The starting design was a 93-residue helical minibinder set against small, acid-soluble spore protein N from Thalassobacillus.

Target: MSYYQNKQEAFQHASNKVNDAERTADDILMAIHEADYGTELAHLKEEVNQAYQQVEKALTVASEHQETQLKSYKEQLDKIRNQLL

Starting binder: SSSSSSGSSSEEERILQILATLFMLQFKREAQNIRDNNENEEDEEEEEEIIEEIMKLFEQKVEKYKRTAEEKFPSEMVERVFSEMAKEFFSSL

The two are predicted to dock like this:
């Protein structure tokens, strides 16, 4: 298994998880005055935590260019996690 | 000083900050794709024009998202949260 393929795959998985969390945020905006708001908020907490974990995993194999972007994701996701606790 | 957030505007502001942060992450990924699609451009002046277009697109998307958010959140809160987000985005350029 090539070293470069693992980096690209890990980066893509982290990016996909960030995108999933973002889609959940759209659901929260639509649900803010609805009965299922609490369920969507709990889902967001899970999606953000999973995205954070995938970003951390990707950082272990990242190239220098990917590392800069992943560190930015990690910092922002960490802020969100702390606000959701 | 921390205030109780249960059923108050402080929890709403937290949620709005989270939504804004996630929006910024999505936009940064889209912006990187735009720059990558222009990798044949070696001219620094063209790169600056691409970045300027990205900044204008950011402002347009933020304004649209703010208008939607103002239907559900107080306008003062929306302005405060999105102003902070925009400052972070523009400082990172």
């Amino acid at each position: 298994m090539s070293y470069y393929q693992n980096k690209q795959e890990a980066f893509q998985h982290a990016s996909n998880k960030v995108n999933d969390a973002e889609r959940t945020a759209d659901d929260i905006l639509m649900a803010i005055h609805e009965a299922d708001y609490g369920t969507e908020l709990a889902h967001l907490k899970e999606e953000v935590n999973q995205a954070y974990q995938q970003v951390e995993k990707a950082l272990t194999v990242a190239s220098e260019h990917q590392e800069t972007q992943l560190k930015s994701y990690k910092e922002q996701l960490d802020k969100i996690r702390n606000q959701l606790l | 000083s921390s205030s109780s957030s249960s059923g108050s505007s402080s929890e709403e502001e937290r949620i709005l900050q989270i939504l804004a942060t996630l929006f910024m992450l999505q936009f940064k990924r889209e912006a990187q794709n735009i720059r990558d699609n222009n990798e044949n451009e070696e001219d620094e002046e063209e790169e600056e024009e691409i970045i300027e277009e990205i900044m204008k697109l950011f402002e347009q998307k933020v304004e649209k998202y703010k208008r939607t958010a103002e239907e559900k959140f107080p306008s003062e809160m929306v302005e405060r949260v999105f102003s902070e987000m925009a400052k972070e985005f523009f400082s990172s350029l």

The binder's first helix made most of the interface, laying I18, L19, T21, L22 and L25 against a largely hydrophobic face of the target's helices. Binder Y65, T68, K72 and F73 gathered around target L29, while binder E88, on the third helix, formed a salt bridge with target K79. All structures and binding effects described here were computed, not measured. Each round mutated the template, meaning the best design up to that point.

## Round 1: Q17R

With Q17R, the complex was predicted to form about as readily as before, so the template stayed. Glutamine and arginine alike only grazed target Q83 from the first helix. Hydrogen bonds appeared elsewhere, from binder E11 to target Y37 and binder R29 to the target's S15 backbone, without a clear benefit.

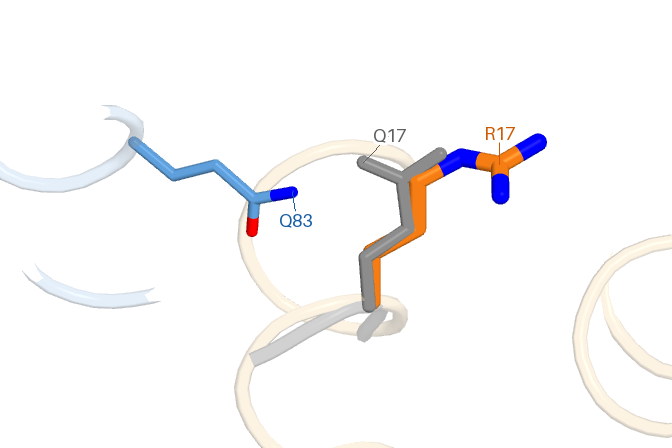
Q17R beside target Q83, with the old side chain gray, the new one orange and target residues blue. Only one of the repeated predictions is pictured each time, with dashes for its possible hydrogen bonds; some don't hold up in repeat predictions, and the text doesn't count them.

## Round 2: R14M

R14M left the modelled interaction essentially undisturbed and was not kept. The arginine, on the first helix, had rested against target Q83 and hydrogen-bonded to its backbone. Methionine retained only the packing, which suggested that the hydrogen bond contributed little.

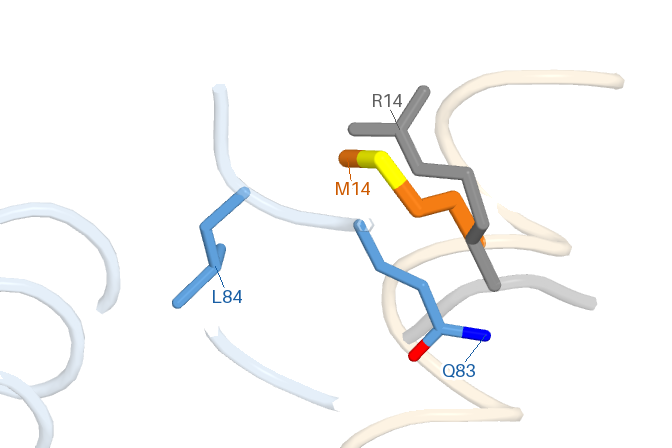
R14M with target Q83 and L84.

## Round 3: I18K

For I18K, predicted affinity was far lower than the template's. The isoleucine had sat against target Q83 and L84, and the lysine variant could not be placed reliably. Pushing a charge into this hydrophobic patch was the likely problem.

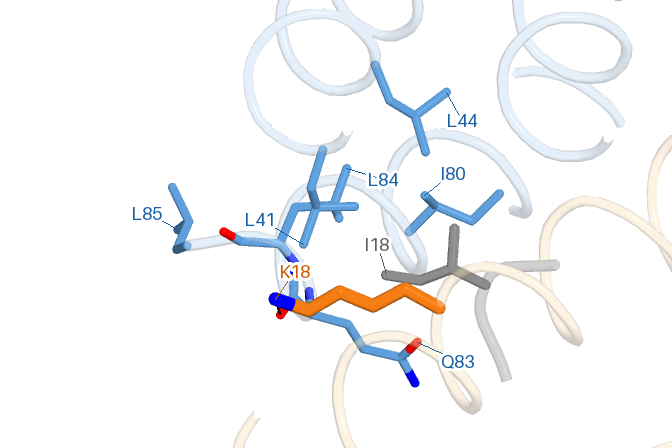
I18K amid target L41, L44, I80, Q83 and L84.

## Round 4: L25R

The L25R variant's computed binding was much weaker than the template's. In the middle of the first helix, leucine had nestled among target V18, Y73, Q76 and L77. No trustworthy arrangement emerged with arginine, presumably because its long, charged side chain was costly to bury there.

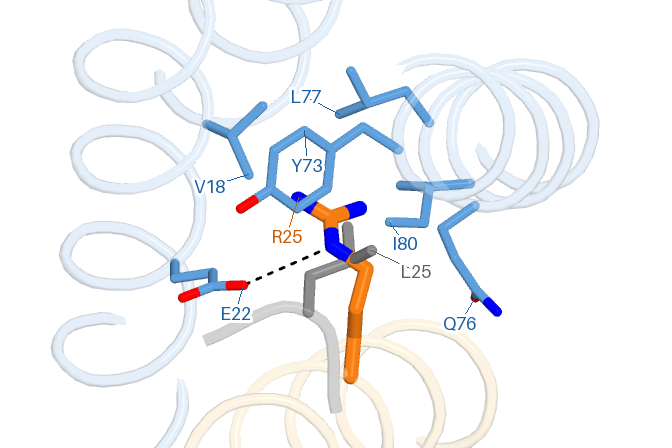
L25R among target V18, Y73, Q76 and L77.

## Round 5: Q32N

Q32N improved predicted binding greatly and became the template. Glutamine, farther along the first helix, had merely brushed target Q69. Asparagine, a methylene shorter, settled against Q69 and hydrogen-bonded to target Y73. Binder K28 and D36 also gained hydrogen bonds, to target S72 and H65 respectively, so the shorter amide seemed to let this whole polar stretch seat better.

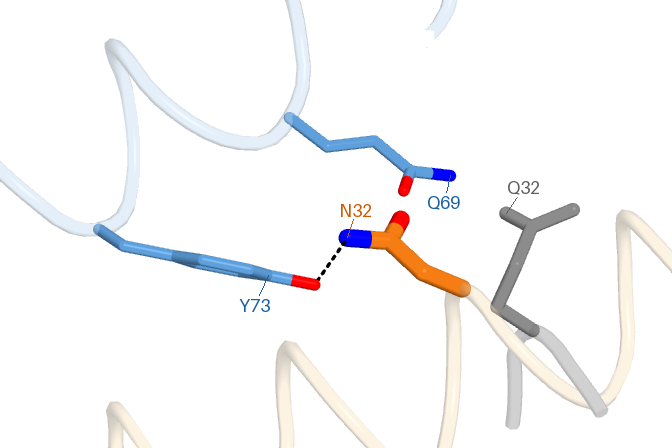
Q32N with target Q69 and Y73.

## Round 6: L22F

Following L22F, the complex showed improved binding in the model, and the mutation joined Q32N in the template. Binder L22 had touched target A21, E22, A25, L44 and I80. Phenylalanine kept those neighbours and reached V48, apparently filling the pocket more completely. Binder T21 also gained packing against target K79 and a hydrogen bond to Q83, though binder L19 lost touch with target I28.

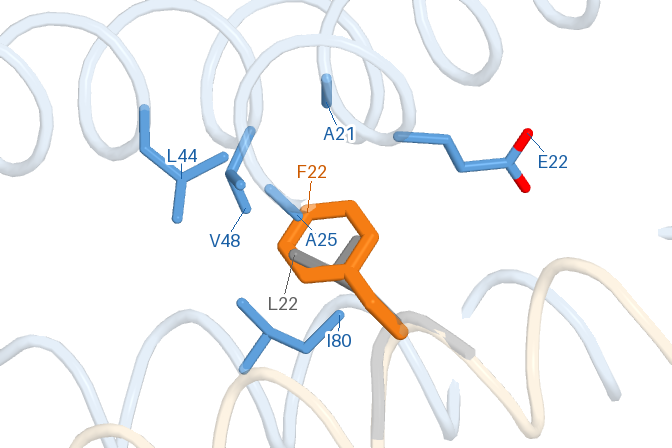
L22F among target A21, E22, A25, L44, V48 and I80.

## Round 7: K28N

With K28N, the complex was expected to form about as readily, and the template was unchanged. The lysine had hydrogen-bonded to target S72, whereas asparagine only skimmed S72 and Q76. Either that bond mattered little or other shifts made up for it, such as a new hydrogen bond from binder R29 to target Y73.

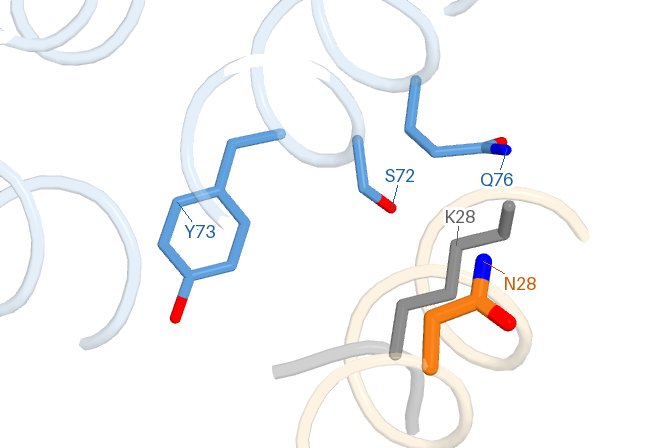
K28N near target S72, Y73 and Q76.

## Round 8: D36E

D36E severely undermined the predicted interaction. The aspartate, far along the first helix, had lain against target H65 and hydrogen-bonded to both H65 and Q69. Glutamate hardly reached either, and binder N32 lost its bond to target Y73. Since the charge was the same, the extra methylene probably put the carboxylate out of register with its partners.

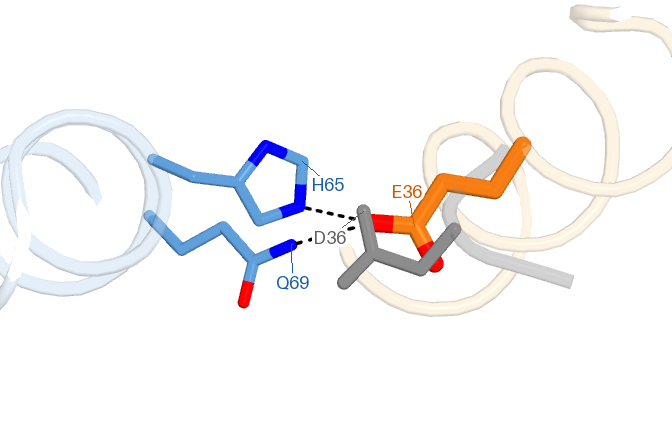
D36E with target H65 and Q69.

## Round 9: R29K

For R29K, computed affinity was lower, and arginine stayed. It had lain against target V18 and Y73 and formed a salt bridge with target E22. Lysine preserved the bridge and the Y73 contact, and even hydrogen-bonded to target N19, but let go of V18. Binder I15 and D36 also lost some packing. The broad guanidinium group may have supplied a fit that charge alone could not.

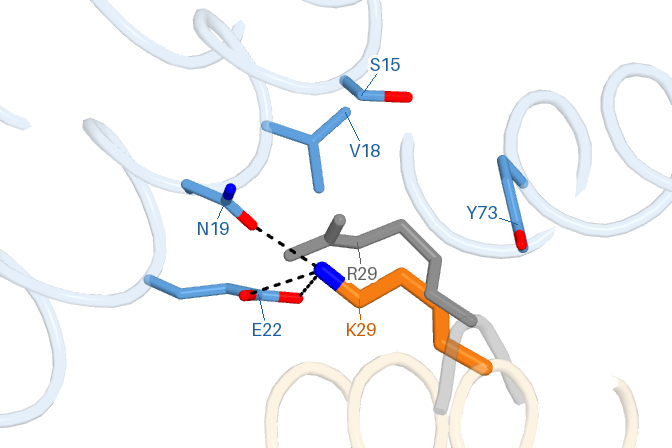
R29K with target V18, N19, E22 and Y73.

## Round 10: Q17R

Q17R, now alongside Q32N and L22F, gave predicted binding on par with the template's and was set aside. Both side chains again made only glancing contact with target Q83. Binder R14 and T21 lost hydrogen bonds to the target's L84 backbone and Q83 respectively, at no evident cost.

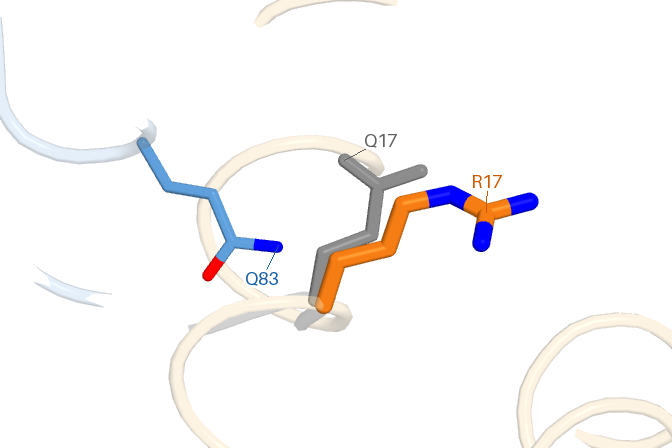
Q17R next to target Q83.

## Round 11: G7M

G7M improved modelled binding and was carried forward with Q32N and L22F. The glycine, in the loop preceding the first helix, had made no lasting contact. Methionine reached target I32 and Y37, and its flexible, nonpolar side chain plausibly helped by extending the hydrophobic interface.

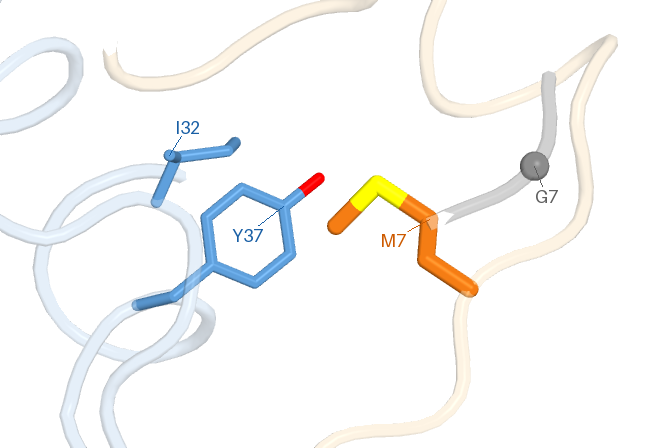
G7M with target I32 and Y37, the old binder laid onto the new pose.

## Round 12: S4P

Following S4P, predicted binding was essentially unchanged, and serine stayed. Neither residue engaged the target consistently from this spot in the N-terminal tail, so proline's stiffer backbone apparently had little to offer.

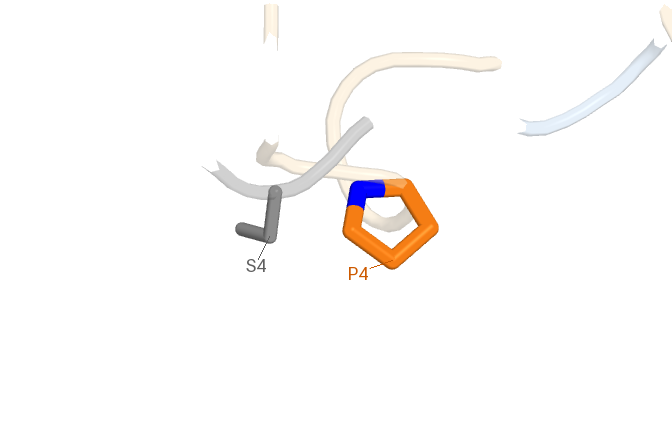
S4P, with the old binder laid onto the new pose and no target residue close enough to draw.

## Round 13: Q17R

With Q17R added to the template bearing M7, the complex was again predicted to form about as readily, and glutamine remained. Arginine was still at the fringe of target Q83, as glutamine had been. Binder R14 lost its packing against target L84, with no clear effect.

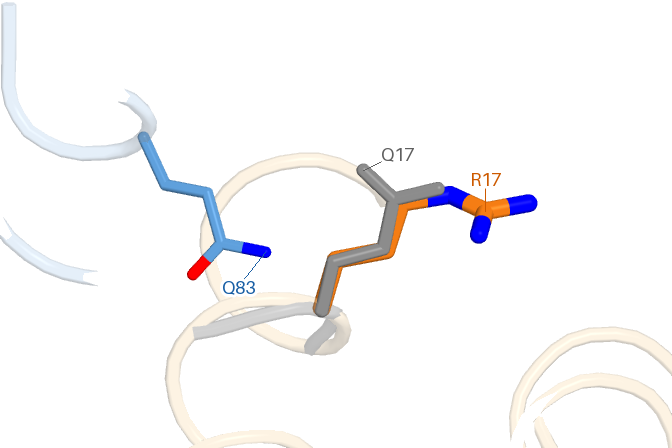
Q17R alongside target Q83.

## Round 14: L19F

L19F undermined the computed interaction and was dropped. The leucine had rested on target A25 and L29, and phenylalanine added I28 and I32. However, binder R14 lost its contacts with target L84, and binder R29 its hydrogen bond to the target's S15 backbone. The ring may have nudged the first helix out of position, although those same R14 contacts had been lost harmlessly in earlier rounds.

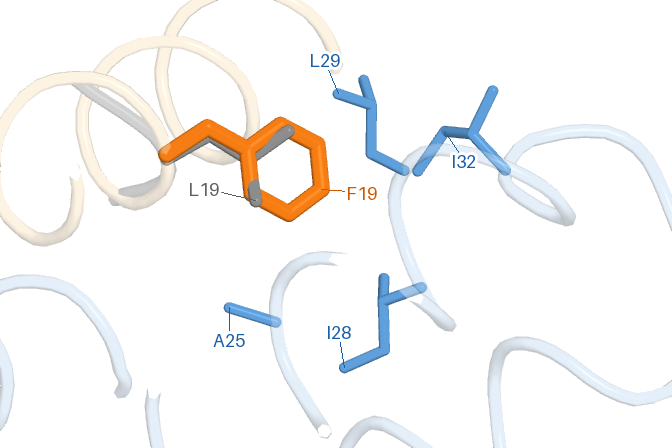
L19F against target A25, I28, L29 and I32.

## Round 15: S2E

For S2E, predicted affinity was similar, and the template stood. Neither serine nor glutamate held on to the target from the tip of the binder's tail, so the added charge had no stable partner.

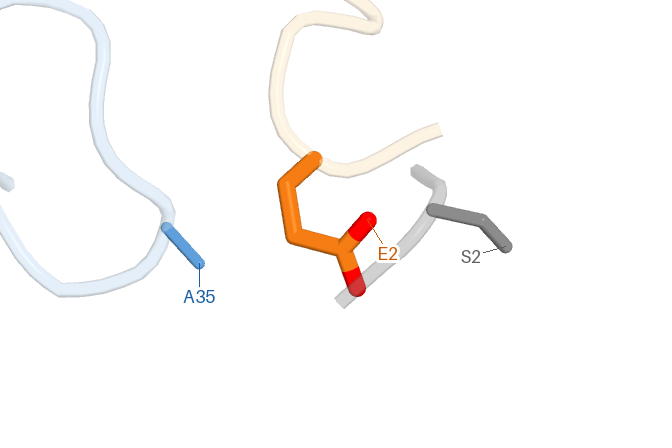
S2E near target A35, the old binder laid onto the new pose.

## Round 16: F90Y

The F90Y variant's modelled binding was level with the template's, and it was not adopted. This position on the third helix made no sustained target contact, with or without the added hydroxyl.

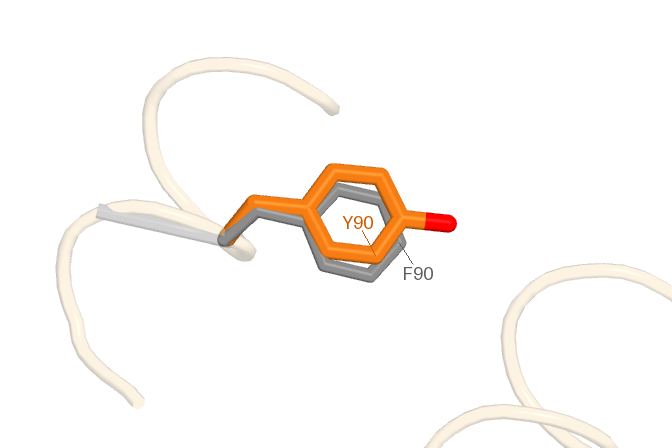
F90Y, with no target residue close enough to draw.

## Round 17: Y65W

Y65W made predicted binding deteriorate, so tyrosine was retained. From the second helix, it had leaned on target L29, which tryptophan scarcely touched. The bulkier indole probably could not lie as snugly against that leucine.

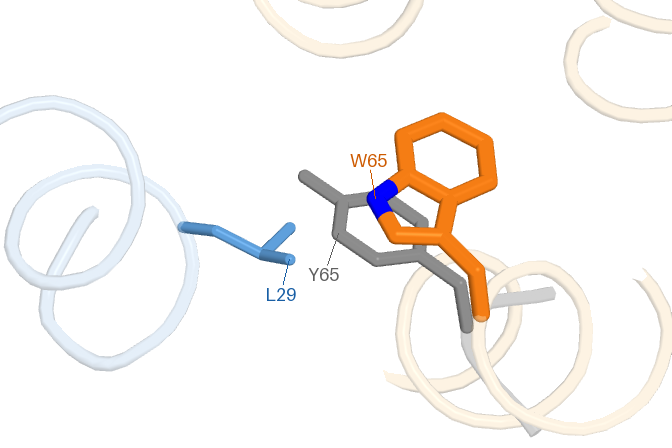
Y65W beside target L29.

## Round 18: I18M

Following I18M, computed binding was about the same, and isoleucine stayed. Methionine kept the contacts with target Q83 and L84 and added L44, while binder R14 lost its hold on target L84. Taken with I18K, this suggested that the site accepted different hydrophobic shapes but not a buried positive charge.

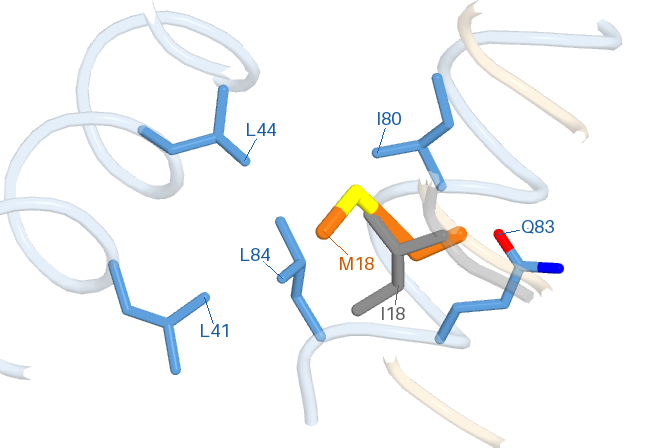
I18M amid target L41, L44, I80, Q83 and L84.

## Round 19: F22N

With F22N, the complex was predicted to form far less readily. Asparagine hydrogen-bonded to target D26 and the backbone of target E22, but gave up the ring's contacts with A21, L44, V48 and I80. Binder L19 slipped off target A25 and binder Y65 off target L29, implying a shifted pose. The new polar bonds apparently could not repay an emptied hydrophobic pocket.

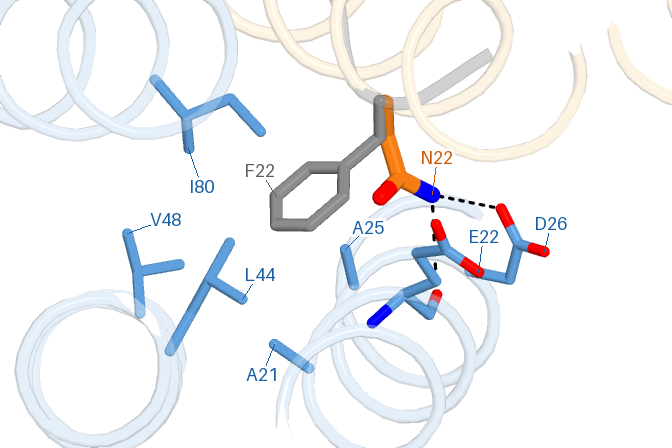
F22N among target A21, E22, A25, D26, L44, V48 and I80.

## The best design and what the target wanted

The best design, from round 11, carried G7M, L22F and Q32N. Its predicted binding was far better than the starting design's, and its interface was modelled with confidence.

Final binder: SSSSSSMSSSEEERILQILATFFMLQFKREANNIRDNNENEEDEEEEEEIIEEIMKLFEQKVEKYKRTAEEKFPSEMVERVFSEMAKEFFSSL

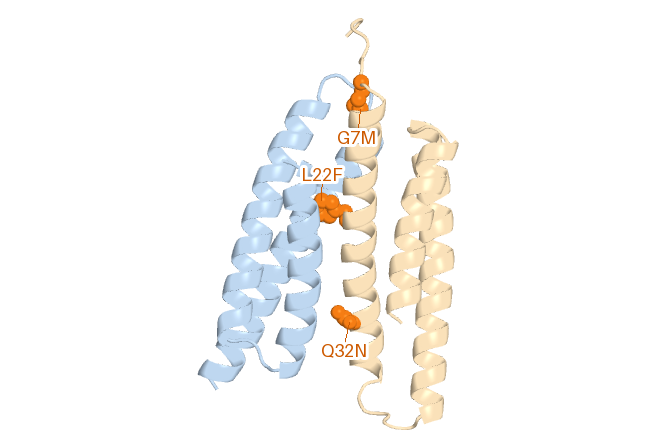
The final complex, with the target pale blue, the binder pale orange and side chains differing from the start as orange spheres.

The predictions favored a hydrophobic stripe along the binder's first helix: phenylalanine at 22 reaching toward target L44 and V48, leucine at 25, and isoleucine or methionine at 18. Methionine at 7 extended it to target I32 and Y37. Bulk helped only selectively, since around target L29 the models preferred leucine to phenylalanine at binder 19, and tyrosine to tryptophan at 65.

At the polar end, they favored short side chains, with asparagine at 32 and aspartate at 36 meeting target Y73, Q69 and H65. Arginine outdid lysine at 29, opposite target E22. The mutations tried at binder 2, 4, 14, 17, 28 and 90 made little difference. Above all, the predictions argued against positive charge at 18 or 25, a small polar residue at 22, and a longer acid at 36.